Q: The target is the nitrous oxide reductase accessory protein NosL from a Calditrichota bacterium: MKKKFHWLVLWLLGSFLVGGCTPSPAPIRYGQDNCAHCQMLVMDAHFGTELVTDKGKIYVFDSIECLAWHSTASRMPPGQVHSRWVTPVDAPGTLVDAAGAFYLASDNLRSPMGMNLSAFRDESTARSFQQNYGGEVLRWDGVTALVGRRWGQSQ

The starting design is a 90-residue minibinder: QFRFFRELQREFPEISELMVKAKNPEDLVEMLAEKLKDEELFERLGDFIDFDEVDEDLEELEKFMPYSYYYEQFKALFSFLKKEYEKKQQ

This is the structural model for those sequences.
């Protein structure tokens, strides 16, 4: 009984410390939050994104392209970013880790800032959308390269 | 940046909701025309709009975000509104 109690206490303490010390995203307040890059009101729940810093500060964006630009070419030092979060286009109102997501760049799936990037939780869904809409399936590094290439001369 | 358009989005959630729902700029204008049958909304919006500020923000949007649907939507929206308020003054 005491060994099981000490094990449960250690498990609970470990869970508490991990949960309390891990920066995490917050729900995007559509219609209230402003995009940290373009300043427009974040309205379209299919495209909302977030950047979370090591200190727990949250930056909200209206699109994948604004997140990508802000996190690689802007005021945010690379060593202070904890995590990046994107909305799967088929599951508005949810956020998934940008590093594990799949992306489609397709001119037949318009996005707020015109890079026409959509996010997906898994590769099979991204490939299904690619079959229907055309375009190129990317991972996060491909997204940052694309945005940096196109916006690095105009921004 | 885009101060007038950001203020419009906040002050007129009726318009902002249409911008999210619209499939394209033509669809936005159709929904807006129906919404503006509400005379109180039409008058309140007309009192808020400064078309010189609209022109400035549109020029800035074209320069900064020419391919965004913000540019397309605001361009269509204010083209329609300018025509509607000119009709009302006649």
């Amino acid at each position: 009984m005491k060994k099981k109690f000490h094990w449960l206490v250690l498990w609970l303490l470990g869970s508490f410390l991990v949960g309390g010390c891990t920066p995490s995203p917050a729900p995007i307040r559509y219609g209230q939050d402003n995009c940290a890059h373009c300043q427009m009101l974040v309205m379209d729940a299919h495209f909302g994104t977030e950047l979370v810093t090591d200190k727990g500060k949250i930056y909200v964006f209206d699109s994948i392209e604004c997140l990508a630009w802000h996190s690689t070419a802007s005021r945010m030092p690379p060593g202070q970013v904890h995590s990046r979060w994107v909305t799967p286009v088929d599951a508005p109102g949810t956020l998934v880790d940008a590093a594990g997501a799949f992306y489609l760049a397709s001119d037949n799936l318009r996005s707020p800032m015109g890079m026409n990037l959509s996010a997906f939780r898994d590769e099979s869904t991204a490939r299904s959308f690619q079959q229907n809409y055309g375009g190129e399936v990317l991972r996060w590094d491909g997204v940052t390269a694309l945005v940096g290439r196109r916006w690095g001369q105009s921004q | 940046q885009f101060r007038f358009f950001r203020e419009l989005q906040r002050e007129f959630p009726e318009i902002s909701e249409l911008m999210v729902k619209a499939k394209n700029p033509e669809d936005l204008v159709e929904m807006l025309a129906e919404k503006l049958k509400d005379e109180e909304l039409f008058e309140r919006l007309g009192d808020f709009i400064d078309f010189d500020e609209v022109d400035e923000d549109l020029e800035e949007l074209e320069k900064f975000m020419p391919y965004s649907y913000y540019y397309e939507q605001f361009k269509a929206l204010f083209s329609f509104l300018k025509k509607e308020y000119e009709k009302k003054q006649q």

What is the site like?

A: It is mostly loops. The target offers hydrophobic side chains at Met40, Leu41, Met43, Pro112 and Met113, along with charges at Asp44, Asp62 and Arg110. All structures and binding changes here are computed predictions, not observations. Each mutant is compared with its parent, the best design so far.

Q: Hypothetically, would Q9K make this binder worse at binding the target or better?

A: Far worse, by prediction. The binder's Gln9 lies against target Leu41 and hydrogen-bonds to its backbone, while the mutant has no reliable bound arrangement. A charged side chain may be poorly tolerated beside that leucine.

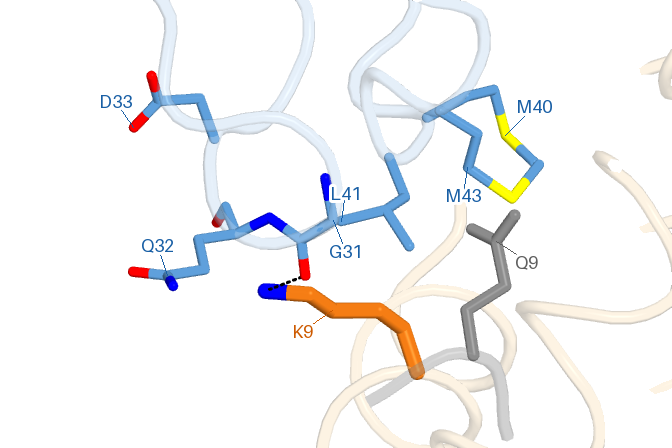
Q9K is shown near target Met40, Leu41 and Met43, with the old side chain gray, the new one orange and target residues blue. Throughout, dashed lines are the polar contacts of just the one model drawn; a bond that most other predictions lack is treated as absent in the text.

Q: Do R6K, R10Y and F64D together undermine what the parent does well?

A: Yes, they weaken predicted binding. In the parent, Arg6 touches target Gln39 and Met40, Arg10 hydrogen-bonds to target Asn34, and Phe64 rests on target His37 and Cys38. The mutant's placement is uncertain, and no single substitution can be blamed.

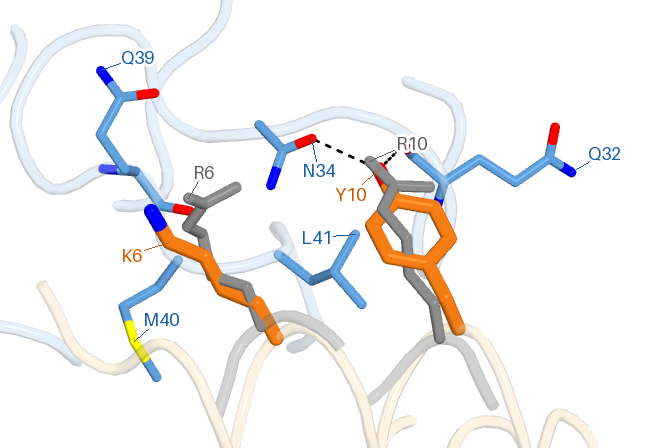
R6K and R10Y are shown with target Asn34, Gln39 and Met40.

Q: Rate R6M, R10M and F64E: does the set help, hurt or make no difference?

A: It hurts predicted binding badly, leaving no trustworthy complex. Methionines remove two positive charges from the binder's first helix, and glutamate puts a negative one where a ring meets the target. Any of these could matter.

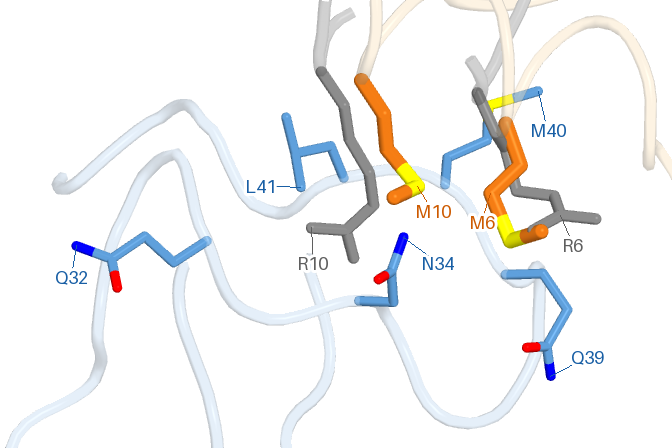
R6M and R10M appear beside target Asn34, Gln39 and Met40.

Q: Does binding rise after Q9K with Y70H?

A: No, it is expected to fall steeply. The binder's Tyr70 sits among target Met40, Pro112 and Met113 and hydrogen-bonds to Asp62. Histidine is shorter, but its contacts cannot be assigned. Since Q9K alone is already very damaging, the effect of Y70H is unclear.

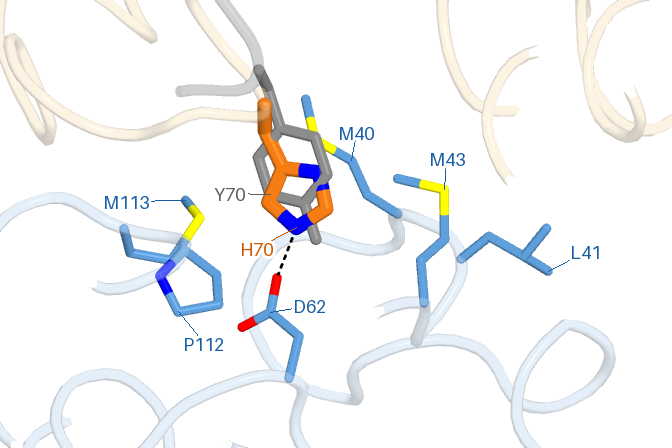
Y70H is shown among target Met40, Asp62, Pro112 and Met113.

Q: Would S68I make the binder worse or better?

A: Worse, in the prediction. Ser68, in a binder loop, touches target Met113. A bulkier, branched isoleucine might crowd that spot or strain the loop, though there is no dependable structure to confirm either.

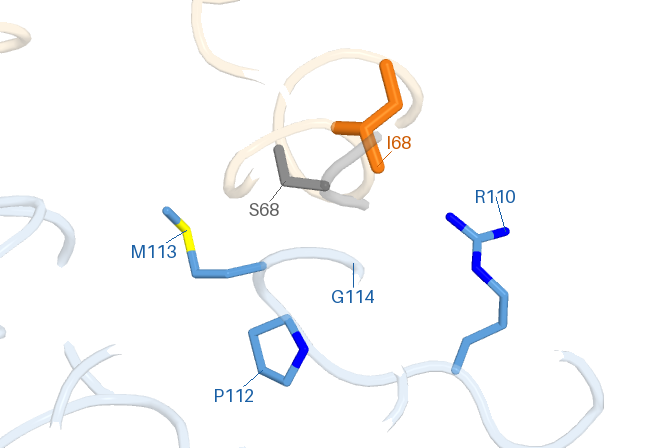
S68I is overlaid on the parent's pose, near target Pro112, Met113 and Gly114.

Q: Does E72K undermine the parent?

A: No, predicted binding keeps pace, and the parent is retained. The binder's Glu72 forms a salt bridge with target Arg110, whereas lysine finds no lasting partner. Hydrogen bonds from binder Tyr67 to target Arg110 and binder Tyr69 to target Asp44 also go. New packing of binder Val20 against Asp44 and Tyr69 against Arg110 may compensate, so the bridge seems dispensable.

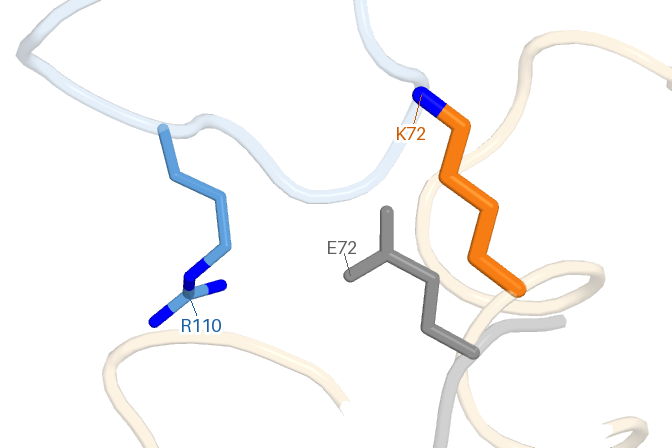
E72K is shown with target Arg110.

Q: How do Y67K, Y69F and Y70W rate together?

A: They are predicted to hurt greatly, with no clear binding mode. The parent's Tyr67 backbone bonds to target Arg110, while its Tyr69 and Tyr70 hydrogen-bond to target Asp44 and Asp62. Removing the hydroxyls that face those acids may be costly, as may tryptophan's bulk, but the effects cannot be separated.

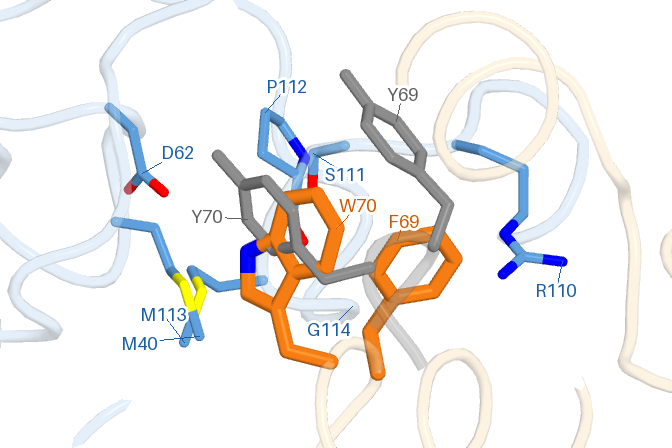
Y70W and Y69F appear with target Met40, Asp62, Pro112 and Met113.

Q: Does binding rise with S16V and F64I?

A: No, computed binding falls. Binder Ser16, in the second helix, touches target Met43, and binder Phe64 meets target His37 and Cys38. Both replacements branch close to the backbone, which helices tend to dislike, but the mutant's position is too uncertain for contacts to explain the loss.

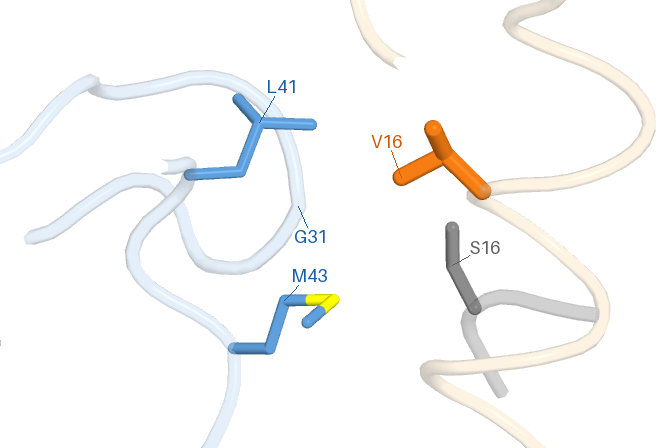
S16V is shown near target Gly31, Leu41 and Met43.

Q: Would R10Q with E72Y be worse or better?

A: Worse, as modelled. Binder residue 10 trades its hydrogen bond to target Asn34 for contact with Leu41, and residue 72 gives up its salt bridge without finding a new partner. Binder Arg6 also leaves target Met40. Several other shifts resemble those of the neutral E72K, so the first helix may be responsible, although the new tyrosine cannot be excluded.

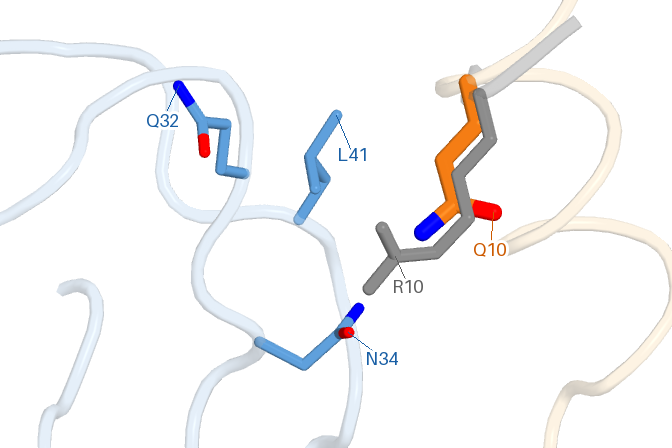
R10Q appears beside target Gln32, Asn34 and Leu41.

Q: Do R6L, Y69Q and E72N undermine the parent's strengths?

A: Yes, expected binding drops, and the new contacts are unresolved. The binder loses the Tyr69 ring that lies against target Ser111 and Pro112, along with the charges of Arg6 and Glu72. Which loss matters most is unknown.

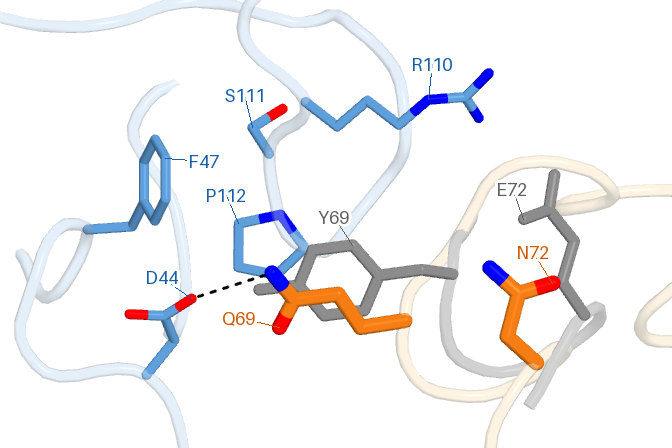
Y69Q and E72N are shown with target Asp44, Arg110 and Pro112.

Q: Is V20M with F64Y helpful, harmful or neutral?

A: Very harmful, the prediction says. Both enlarge binder side chains already touching the target, Val20 at Met43 and Phe64 at His37 and Cys38. Crowding is plausible, but no credible complex emerges to show it.

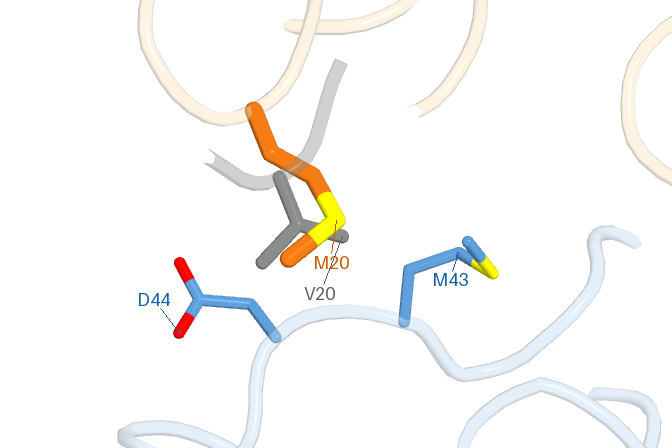
V20M is shown next to target Met43 and Asp44.

Q: Does binding rise after M65Y?

A: Yes, predicted binding rises sharply, and this mutant becomes the parent. Met65, in a binder loop, touches only target Met113. Tyrosine keeps that contact, reaches target Cys38 and Trp151, and hydrogen-bonds to His37. A broad ring with a polar tip seems to fill this patch better than a slender chain. Elsewhere, binder Phe5 gains contact with target Met40, while binder Tyr70 loses its bond to target Asp62.

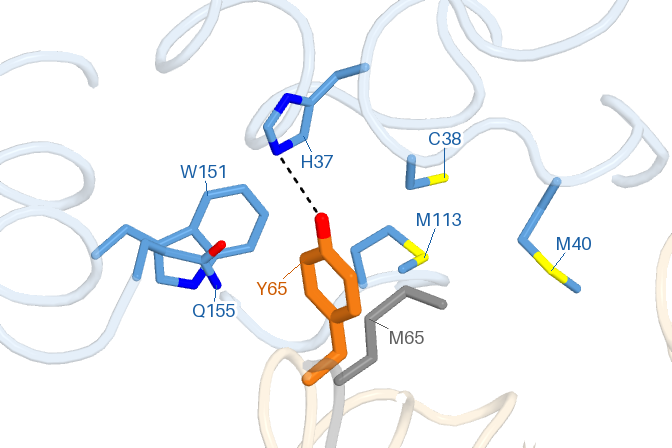
M65Y appears among target His37, Cys38, Met113 and Trp151.

Q: Would Y69R with S79K make this parent worse or better?

A: Better, by prediction, and both are carried forward. Binder Arg69 replaces tyrosine's hydrogen bond to target Asp44 with a salt bridge and keeps the backbone bonds to target Ser111 and Pro112. Binder Tyr70 also gains a hydrogen bond to the backbone of target Leu41. Binder residue 79 has no stable target contact before or after, so the new charge pair is the likelier cause, though it is not tested alone.

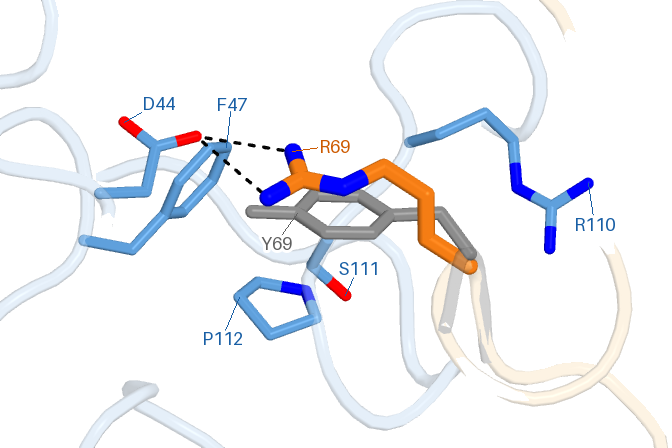
Y69R is shown with target Asp44, Ser111 and Pro112.

Q: Do Q9F, F64K and Y70K undermine what the parent now does well?

A: No, they are predicted to build on it, giving a new parent. Binder Lys70 keeps tyrosine's contacts with target Met40 and Met113 and its bonds to the Leu41 and Pro112 backbones, adding contact with Met43 and a salt bridge to Asp62. Its carbon chain plausibly suits the methionines while its charged tip reaches the acid.

Binder Phe9 still lies against target Leu41, without glutamine's hydrogen bond, and binder residue 64 loses its backbone bond to target Gln155. The binder's second helix gains contacts with target Tyr30, Gly31 and Met43, while its Arg10 lets go of Asn34 and Leu41. The credit belongs to the three substitutions together.

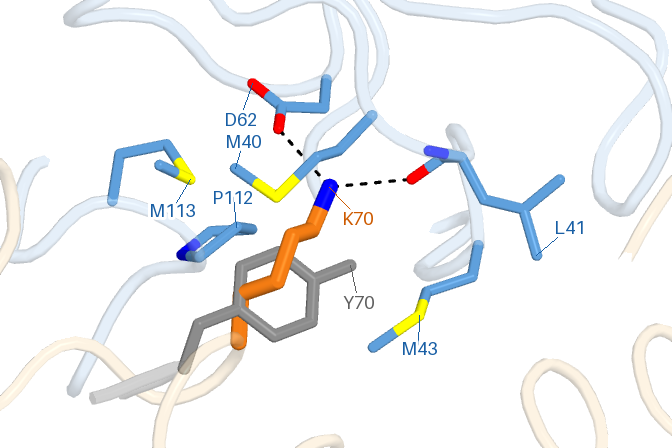
Y70K appears among target Met40, Leu41, Met43, Asp62 and Met113.

Q: Rate Y65K with F74E: helpful, harmful or neutral?

A: Very harmful to predicted binding, so the parent stays. Its Tyr65 nestles against target Cys38, Met40, Met113 and Trp151, and its Phe74 against Met43. The mutant cannot be placed with any certainty. Burying charges on these nonpolar surfaces is probably costly, though either substitution could dominate.

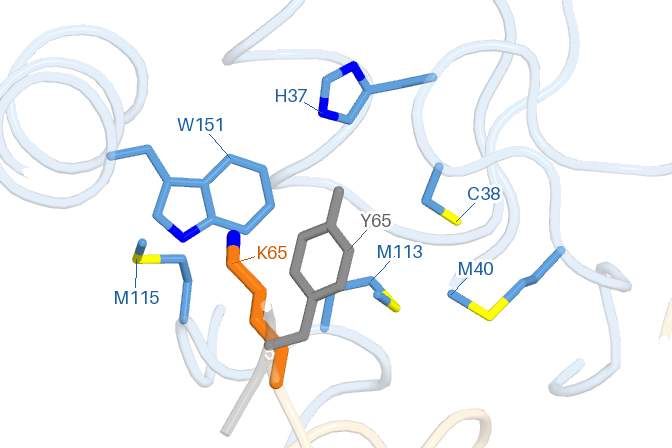
Y65K is overlaid on the parent's pose, near target Cys38, Met40, Met113 and Trp151.

Q: Which design is best overall?

A: The one carrying Q9F, F64K, M65Y, Y69R, Y70K and S79K. It has a confidently modelled interface and is predicted to bind far better than the start: QFRFFRELFREFPEISELMVKAKNPEDLVEMLAEKLKDEELFERLGDFIDFDEVDEDLEELEKKYPYSRKYEQFKALFKFLKKEYEKKQQ

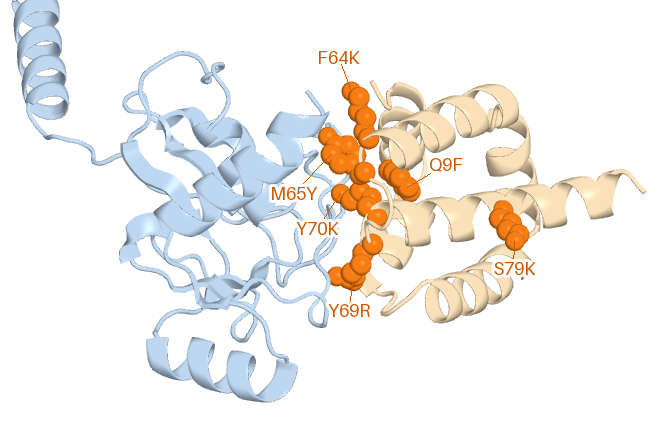
The final complex is shown with the target pale blue, the binder pale orange and the side chains that differ from the start as orange spheres.

Q: What does this target want from a binder?

A: The predictions most clearly favor tyrosine at binder position 65, against target Cys38, Met40, Met113 and Trp151. On evidence from combined substitutions, they also favor long, positive side chains facing the target's acids: Arg69 for Asp44 and Lys70 for Asp62, both with backbone bonds to target Pro112. Around them, the binder's hydrophobic Phe2, Phe9, Met19, Val20 and Phe74 cover the target's Met40, Leu41 and Met43. The salt bridge from binder position 72 appears optional.

On the binder, the predictions disfavor lysine at 9, isoleucine in place of the small Ser68, and charges at 65 and 74 together. Charge within this interface seems to work best where it can reach an opposite charge.